Scientist: The target is a bacterial 3-dehydroquinate dehydratase.

Target sequence: MAGKKKVLVLNGPNLNLLGKRQPEIYGHLSLEQINKQIRALAKELGVNVEIRQSNNEGELVTWIQEAPKQFRAIVINPAAYTHSSVALRDAITAAGLPTIEVHISNIYRREEFRKHSYIAGAAVGQIAGFGVQSYLLGLRAAAELL

Starting binder sequence: ESEIRVKKKGKLKGSDRNVLSVSLEKRKINGEDLYVLHVEYDDKGKKEEGYIFMKDKEELLKLAEKELGVPL

Backbone model:
Amino acid sequence: MAGKKKVLVLNGPNLNLLGKRQPEIYGHLSLEQINKQIRALAKELGVNVEIRQSNNEGELVTWIQEAPKQFRAIVINPAAYTHSSVALRDAITAAGLPTIEVHISNIYRREEFRKHSYIAGAAVGQIAGFGVQSYLLGLRAAAELL
Amino acid sequence: ESEIRVKKKGKLKGSDRNVLSVSLEKRKINGEDLYVLHVEYDDKGKKEEGYIFMKDKEELLKLAEKELGVPL
């Protein structure tokens, strides 16, 4: 039987470098520190989370394909693959799990946001530009869909 | 075209960042409705922007009230 109220949190390429590069742009918190906040919120919400990061598109695709076996929703920060990966988009569609796309930075202008995300078409929601809170808002949104 | 702008004080839940305004827009892309919130907020004296997109309007309105403190 699948785990009850379990969410997979996926982080795309270079997010393992958070807190080390360009803190004025991406903030001062490491991915590990962000993950601590995600896990704390998961506990508060009564949901289970598993958090992963990969620089490899194929690995992210495979994790998404396999996600329905254990998880009921996905929160994904696709990083650079946001505007290039049809493969991630197709994997999300095939997996059939409600998926929330998140971004730390304000990478969208109103007219540009559609041009920059292949993932948005497959996701049920997208949250961008709130820093670490984008992940927290994403988890809250995903939890409502369980 | 429908756009609703609400300039109400709110707060990003779990933070000290104040919401300055929220604008709600419904857009149709490939026959599918998309509901978009454009959020302006204060971060340590600097005005910042965030975006929340949900296909389901009710989920978006729940997020606005519960997480931004701005009932729409």

Colleague: Every structure and outcome here is computed rather than measured, with effects judged by comparing predicted interfaces.

Scientist: With the starting binder as the reference, what does K66E do in its helix?

Colleague: Predicted affinity stays about the same, so the reference stands. Binder Lys66 forms a salt bridge with target Glu144, and glutamate puts a like charge there instead. However, binder Lys62, a helical turn away, takes up a salt bridge with Glu144, which may offset the loss.

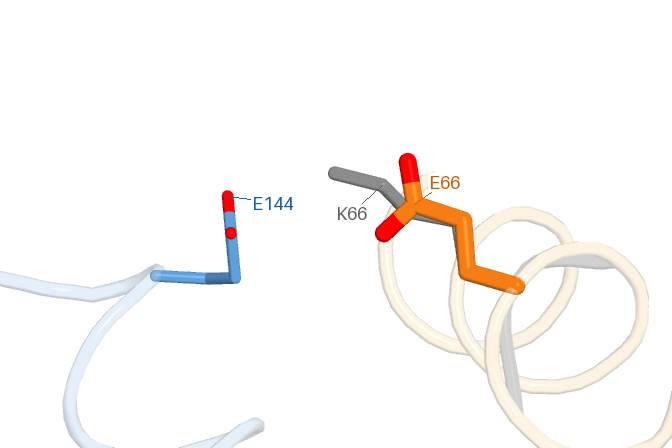
Close-up of K66E near target Glu144, with the old side chain gray, the new one orange and the target's residues blue. Here and below, any dashes link polar atoms that lie close in one sampled model; the discussion ignores those that don't recur across predictions.

Scientist: What about R17W in a loop, M54F in strand 4 and E59V in the helix?

Colleague: The design scores about level with the reference and is not kept. Binder Trp17 trades arginine's hydrogen bond to the target's Phe130 backbone for contact with Phe130 and Gln133. Where binder Met54 rests against target Ile100, Phe54 also reaches Val124, Gly125, Ile127 and Ala141. Binder Val59 removes a like charge near target Glu144 but loses most of the contact with Leu145. Gains and losses may cancel.

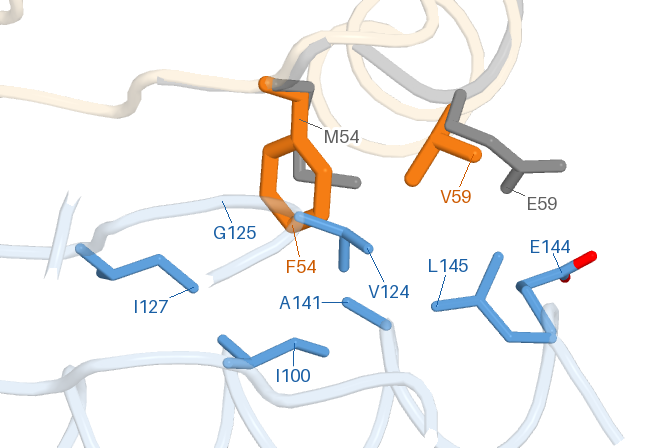
M54F and E59V, shown with target Ile100, Val124, Ile127, Glu144 and Leu145.

Scientist: And E25M and R27I in strand 2, with L63F in the helix?

Colleague: The modelled interaction is about as strong as before, and the reference stays. Binder Met25 only grazes target Arg110, Ile27 sits more firmly on target Phe113 than arginine does, and Phe63 extends leucine's contact with target Ala141 to Leu137 and Arg140. Meanwhile, binder Met54 and Glu59 lose their contacts, so the packing seems to shift rather than grow.

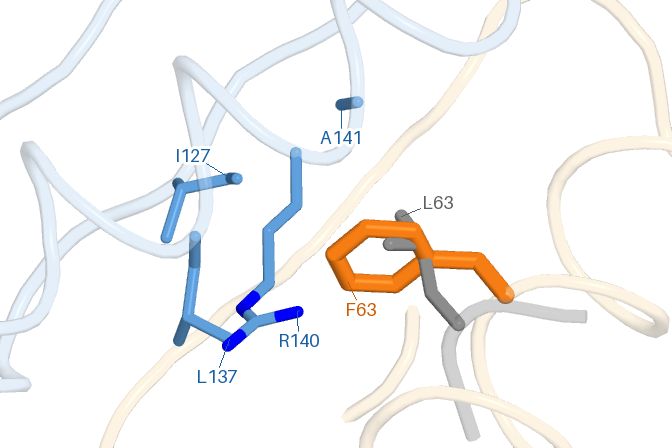
L63F, shown with target Ile127, Leu137, Arg140 and Ala141.

Scientist: What happens with F53Q alone, in strand 4?

Colleague: The modelled interface improves, and this becomes the reference. Like phenylalanine, binder Gln53 lies against target Gln126 and pairs with it backbone to backbone, so the contacts don't explain the gain. A polar amide may simply suit that polar neighbour better than a purely hydrophobic ring does.

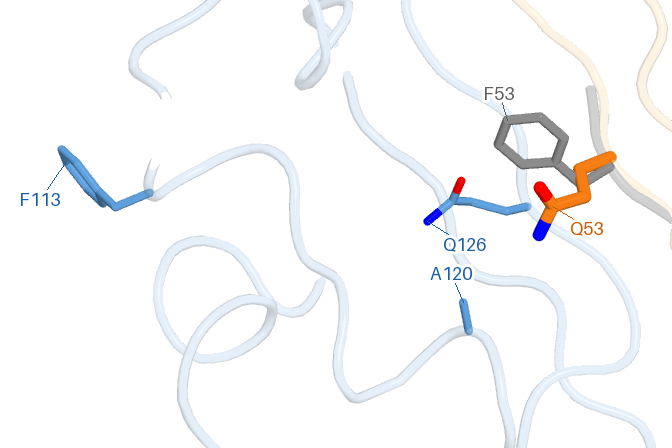
F53Q, shown with target Phe113, Ala120 and Gln126.

Scientist: How does a trial of S15N in a loop, Y51M in strand 4 and K62H in the helix fare?

Colleague: Predicted affinity hardly moves, and none is carried forward. Binder Met51 gives up tyrosine's hydrogen bond to target Gln126, but still touches Tyr108 and Gln126 and keeps the backbone pairing with Ala128. Binder Asn15 loses serine's faint contact with target Gln133, while His62 settles against target Glu144.

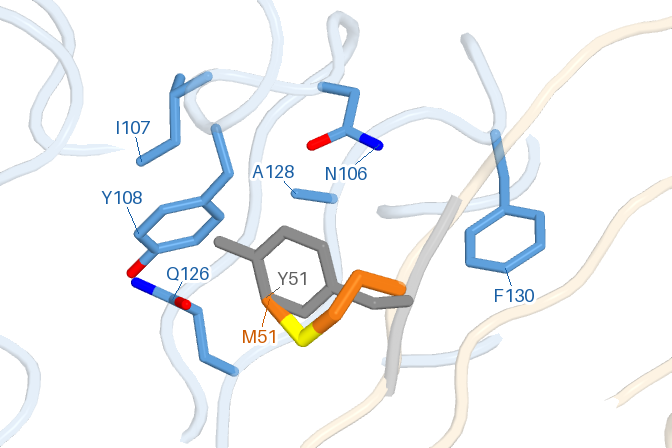
Y51M, shown with target Tyr108, Gln126 and Ala128.

Scientist: What does G50Y do in strand 4?

Colleague: It scores far below the reference and is dropped. Binder Gly50 lies in light contact with target Asn106, Ala128, Gly129 and Phe130. With tyrosine, the binder cannot be placed reliably, so there are no new contacts to read. My inference is that the strand runs too close to the target here to admit a ring.

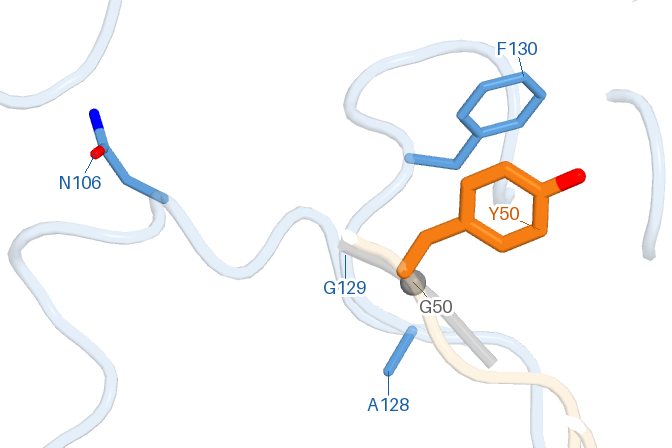
G50Y, shown with target Asn106, Ala128, Gly129 and Phe130.

Scientist: And Y51G, next door?

Colleague: There is no real change in predicted affinity, so the reference holds. Binder Gly51 loses the ring's packing against target Tyr108, Gln126 and Ala128, and the hydrogen bond to Gln126, yet the backbone pairing with Ala128 survives. Among other shifts, binder Leu68 replaces Ile52 against target Phe130. Position 51 appears to contribute mainly through its backbone.

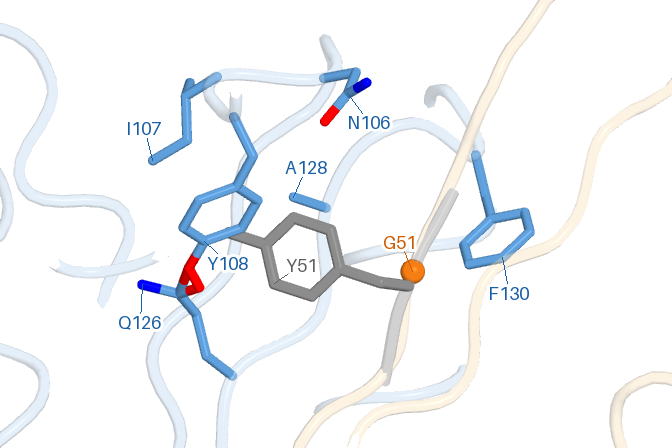
Y51G, shown with target Tyr108, Gln126, Ala128 and Phe130.

Scientist: What comes of the loop changes G14Q and R17F, together with E67M in the helix?

Colleague: They leave the modelled interface about as good as it was, and are not kept. Binder Gln14 gains hydrogen bonds to target Glu44, Arg140 and Gln133, while Phe17 replaces arginine's hydrogen bonds to target Phe130 and Gln133 with packing. Binder Met67 still meets target Leu137 but forfeits the salt bridge with Arg140. The new bonds may only repay those lost.

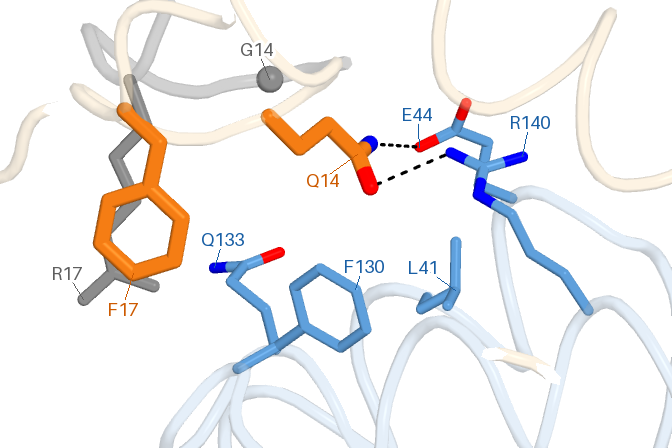
R17F and G14Q, shown with target Glu44, Phe130, Gln133 and Arg140.

Scientist: What about R17N by itself?

Colleague: It scores much like the reference, which stays. The shorter binder Asn17 only brushes target Gln133, and arginine's hydrogen bonds to that residue and the Phe130 backbone disappear. Since this change comes alone, it suggests that those bonds are dispensable.

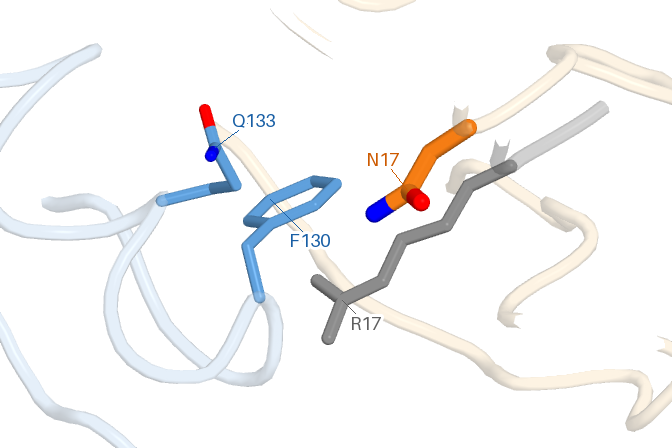
R17N, shown with target Phe130 and Gln133.

Scientist: Suppose R17W comes with G50H and with K55T, in the loop after strand 4?

Colleague: The modelled interface deteriorates sharply, and the trial is discarded. In the reference, binder Lys55 hydrogen-bonds to the backbone of target Gly121, Ala123 and Val124, but the variant has no dependable placement to compare. Histidine at binder position 50 is my main suspect, given G50Y, though a cost from the other changes cannot be excluded.

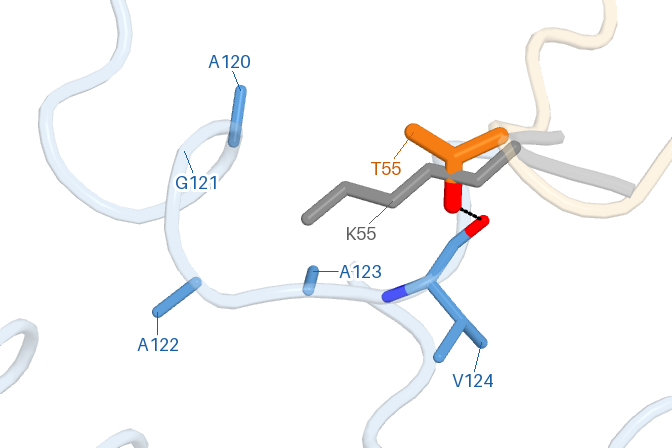
K55T, shown with the target stretch from Ala120 to Val124.

Scientist: And L12K in a loop, with E49F and G50M in strand 4?

Colleague: Predicted affinity decreases greatly, so the reference is unchanged. There, binder Leu12 leans on target Phe130 and Gln133, and binder Glu49 forms a salt bridge with target Arg109. How the variant would sit is uncertain. Any of the changes could contribute, but the result again fits a lack of room at binder position 50, even for a flexible side chain.

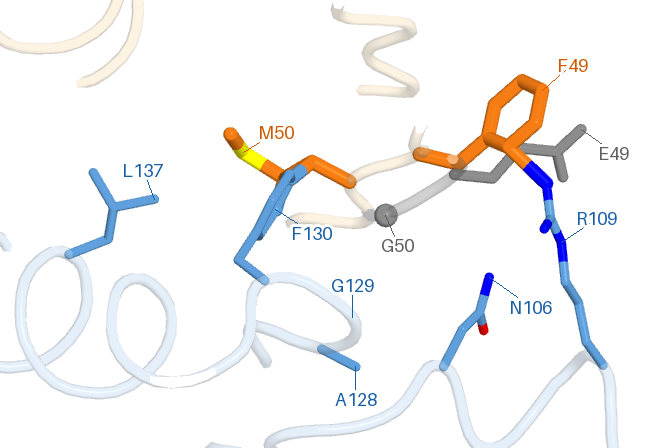
E49F and G50M, shown with target Asn106, Arg109, Gly129 and Phe130.

Scientist: How do L12E, R17I and Q53Y do together?

Colleague: The modelled interaction is neither clearly stronger nor weaker, and they are left behind. Binder Glu12 loses leucine's hold on target Phe130 and Gln133, but Ile17 now covers both, plus Leu137, perhaps compensating. Binder Tyr53 keeps the backbone pairing with target Gln126 and adds contact with Gly125, so a ring is tolerated there, at least one with a hydroxyl and in this company.

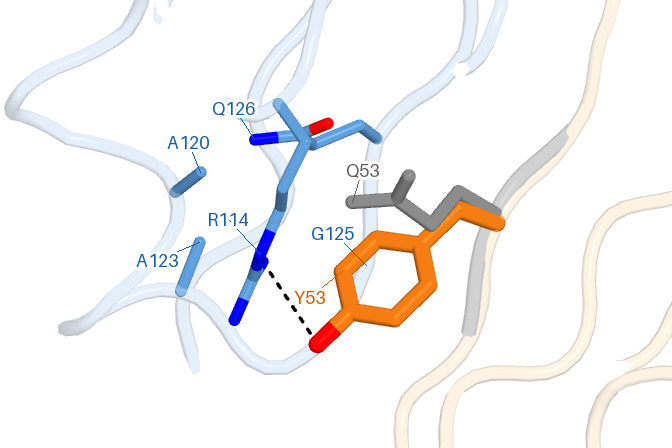
Q53Y, shown with target Arg114, Gly125 and Gln126.

Scientist: What of L12Y, M54Q and E59A?

Colleague: The modelled interaction gets much weaker, and the reference stays. Binder Tyr12 still reaches target Phe130, but Ala59 loses glutamate's contact with target Leu145. Binder Gln54 only skims target Ile100, where methionine is well seated, and lightly meets Val124, Gly125 and Ala141. A polar amide on this hydrophobic patch is a plausible cost, although it is not tested alone.

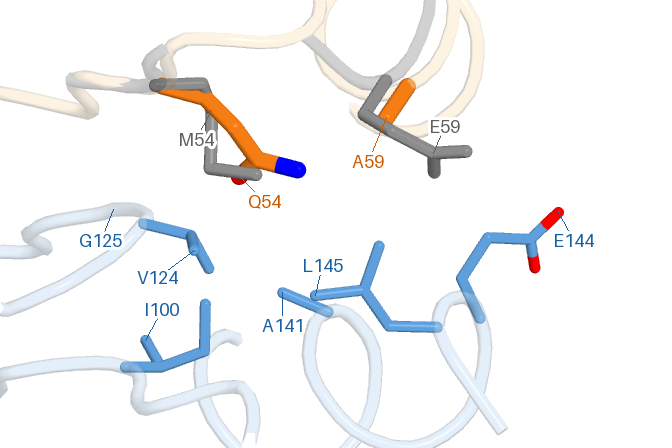
M54Q and E59A, shown with target Ile100, Val124, Ala141 and Leu145.

Scientist: What about S21E in strand 2, with Y51Q and M54F?

Colleague: Predicted affinity increases, and all three enter the reference. Binder Phe54 spreads beyond target Ile100 to Val124, Gly125 and Ala141, a largely nonpolar surface suited to a ring. Binder Gln51 loses the bond to target Gln126 but retains the Tyr108 contact and Ala128 pairing. Binder position 21 makes no lasting contact either way, and Lys62 gains a salt bridge with target Glu144. Phe54 is an appealing explanation, but its earlier appearance with other partners brings no gain, so the credit belongs to the set.

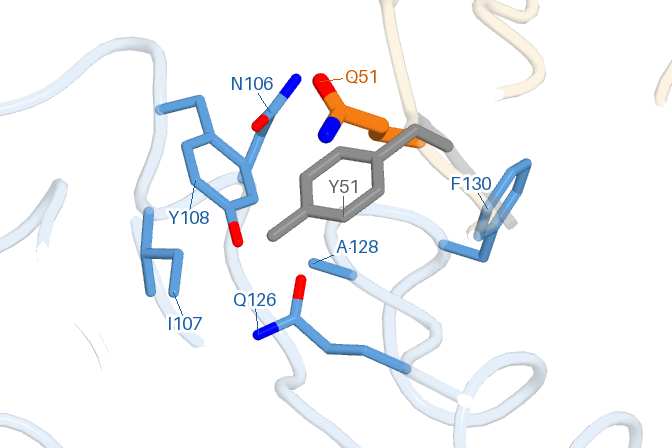
Y51Q, shown with target Tyr108, Gln126 and Ala128.

Scientist: From there, what do G50L, Q51Y and L63F do?

Colleague: Predicted affinity is far lower, and they are not adopted. The prediction offers no trustworthy arrangement of the complex. Binder Tyr51 and Phe63 both occur in earlier designs without such trouble, which points to leucine crowding the place where binder Gly50 approaches target Gly129 and its neighbours.

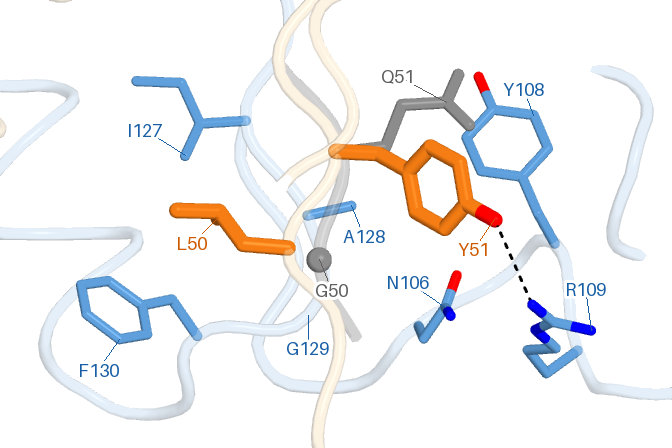
Q51Y and G50L, shown with target Asn106, Tyr108, Ala128 and Gly129.

Scientist: And Q51Y with the loop changes K13S and R17L?

Colleague: This scores about even with the reference and doesn't replace it. Binder Ser13 removes a positive charge beside target Arg140, but also most of lysine's packing there. Binder Leu17 exchanges the bond to the target's Phe130 backbone for contact with Gln133. Binder Tyr51 makes the same contacts as glutamine, again suggesting a permissive position.

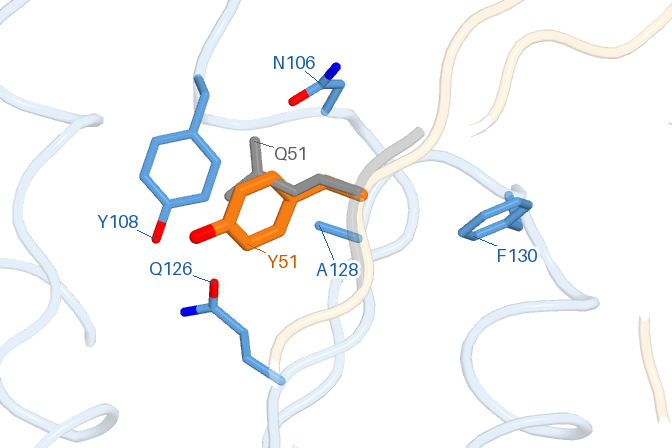
Q51Y, shown with target Tyr108, Gln126 and Ala128.

Scientist: What happens with R17Y, N30D in another loop, and E49M?

Colleague: The modelled interaction gets stronger, making this the reference. Binder Tyr17 keeps a hydrogen bond to the target's Phe130 backbone while laying its ring against Phe130 and Gln133. Binder Asp30 forms a salt bridge with target Arg89, where asparagine has no stable contact, and neighbouring Ile29 now meets target Ala120 and Gly121. Binder Met49 swaps the salt bridge with target Arg109 for packing and keeps its backbone bond to Asn106. Wider coverage may explain the gain, but no change is isolated.

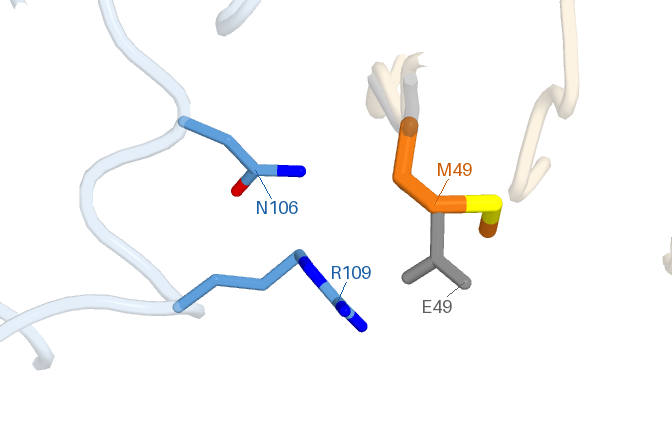
E49M, shown with target Asn106 and Arg109.

Scientist: How about L12W, with I52V and F54V in strand 4?

Colleague: The design scores far below the reference and is set aside. Binder Trp12 and Val52 keep the partners of the residues they replace, including target Phe130, but the short Val54 loses target Ile100 and scarcely reaches Val124 and Gly125. Binder Lys13, Ser15 and Tyr17 also lose packing. An underfilled hydrophobic patch, a loop disturbed by tryptophan, or both could be responsible.

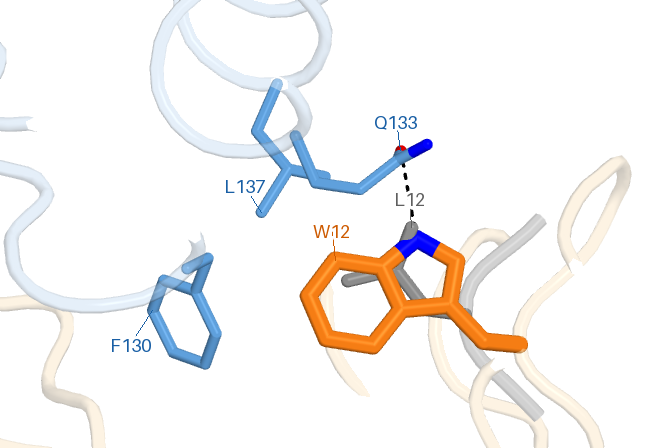
L12W, shown with target Phe130, Gln133 and Leu137.

Scientist: And L63V in the helix?

Colleague: Predicted affinity is essentially unchanged, and leucine stays. Binder Leu63 has only glancing contact with target Ile127 and Ala141 in this reference, and valine has none that persists, so there is probably little to lose.

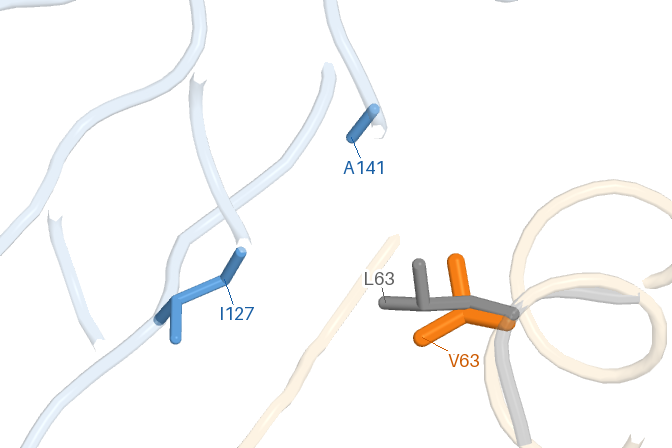
L63V, shown with target Ile127 and Ala141.

Scientist: Which design is best overall?

Colleague: The one carrying F53Q, then S21E, Y51Q and M54F, then R17Y, N30D and E49M. It scores far above the starting binder, and its interface is predicted with confidence.

Final binder sequence: ESEIRVKKKGKLKGSDYNVLEVSLEKRKIDGEDLYVLHVEYDDKGKKEMGQIQFKDKEELLKLAEKELGVPL

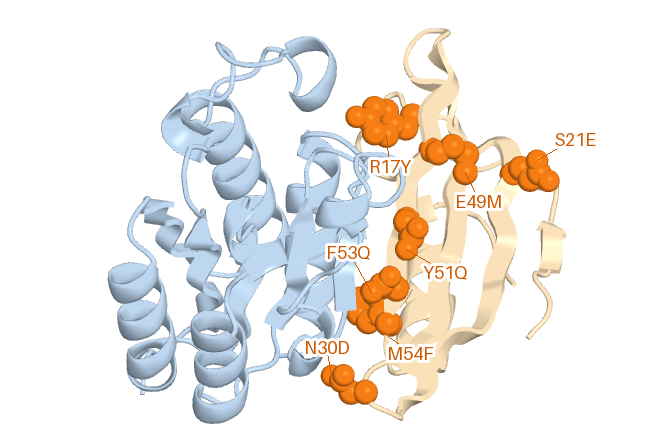
The whole final complex, with the target pale blue, the binder pale orange and side chains that differ from the start as orange spheres.

Scientist: So what does this target want from a binder?

Colleague: The predictions favor a binder strand laid closely along the target's own, with binder positions 51, 53 and 55 pairing through their backbones with target Ala128, Gln126 and Val124. Binder position 50 is best left as glycine, since every design with tyrosine, histidine, methionine or leucine there scores far below its reference. Position 51 accepts very different side chains, while at 53 glutamine is favored over phenylalanine.

They also favor hydrophobic cover beside that strand: a large nonpolar residue at binder position 54 for target Ile100 and Val124, and binder Ile52, Leu12, Val39 and Tyr41 around target Phe130. Binder position 17 is tolerant, though tyrosine offers both packing and a hydrogen bond. Around this core, the best design matches charges, with binder Asp30 at target Arg89, binder Glu67 at target Arg140, and binder Lys62 and Lys66 at target Glu144, although no single salt bridge is shown to be essential.

What the predictions argue against is bulk at binder position 50 and, less certainly because other changes come with them, small or polar side chains at position 54.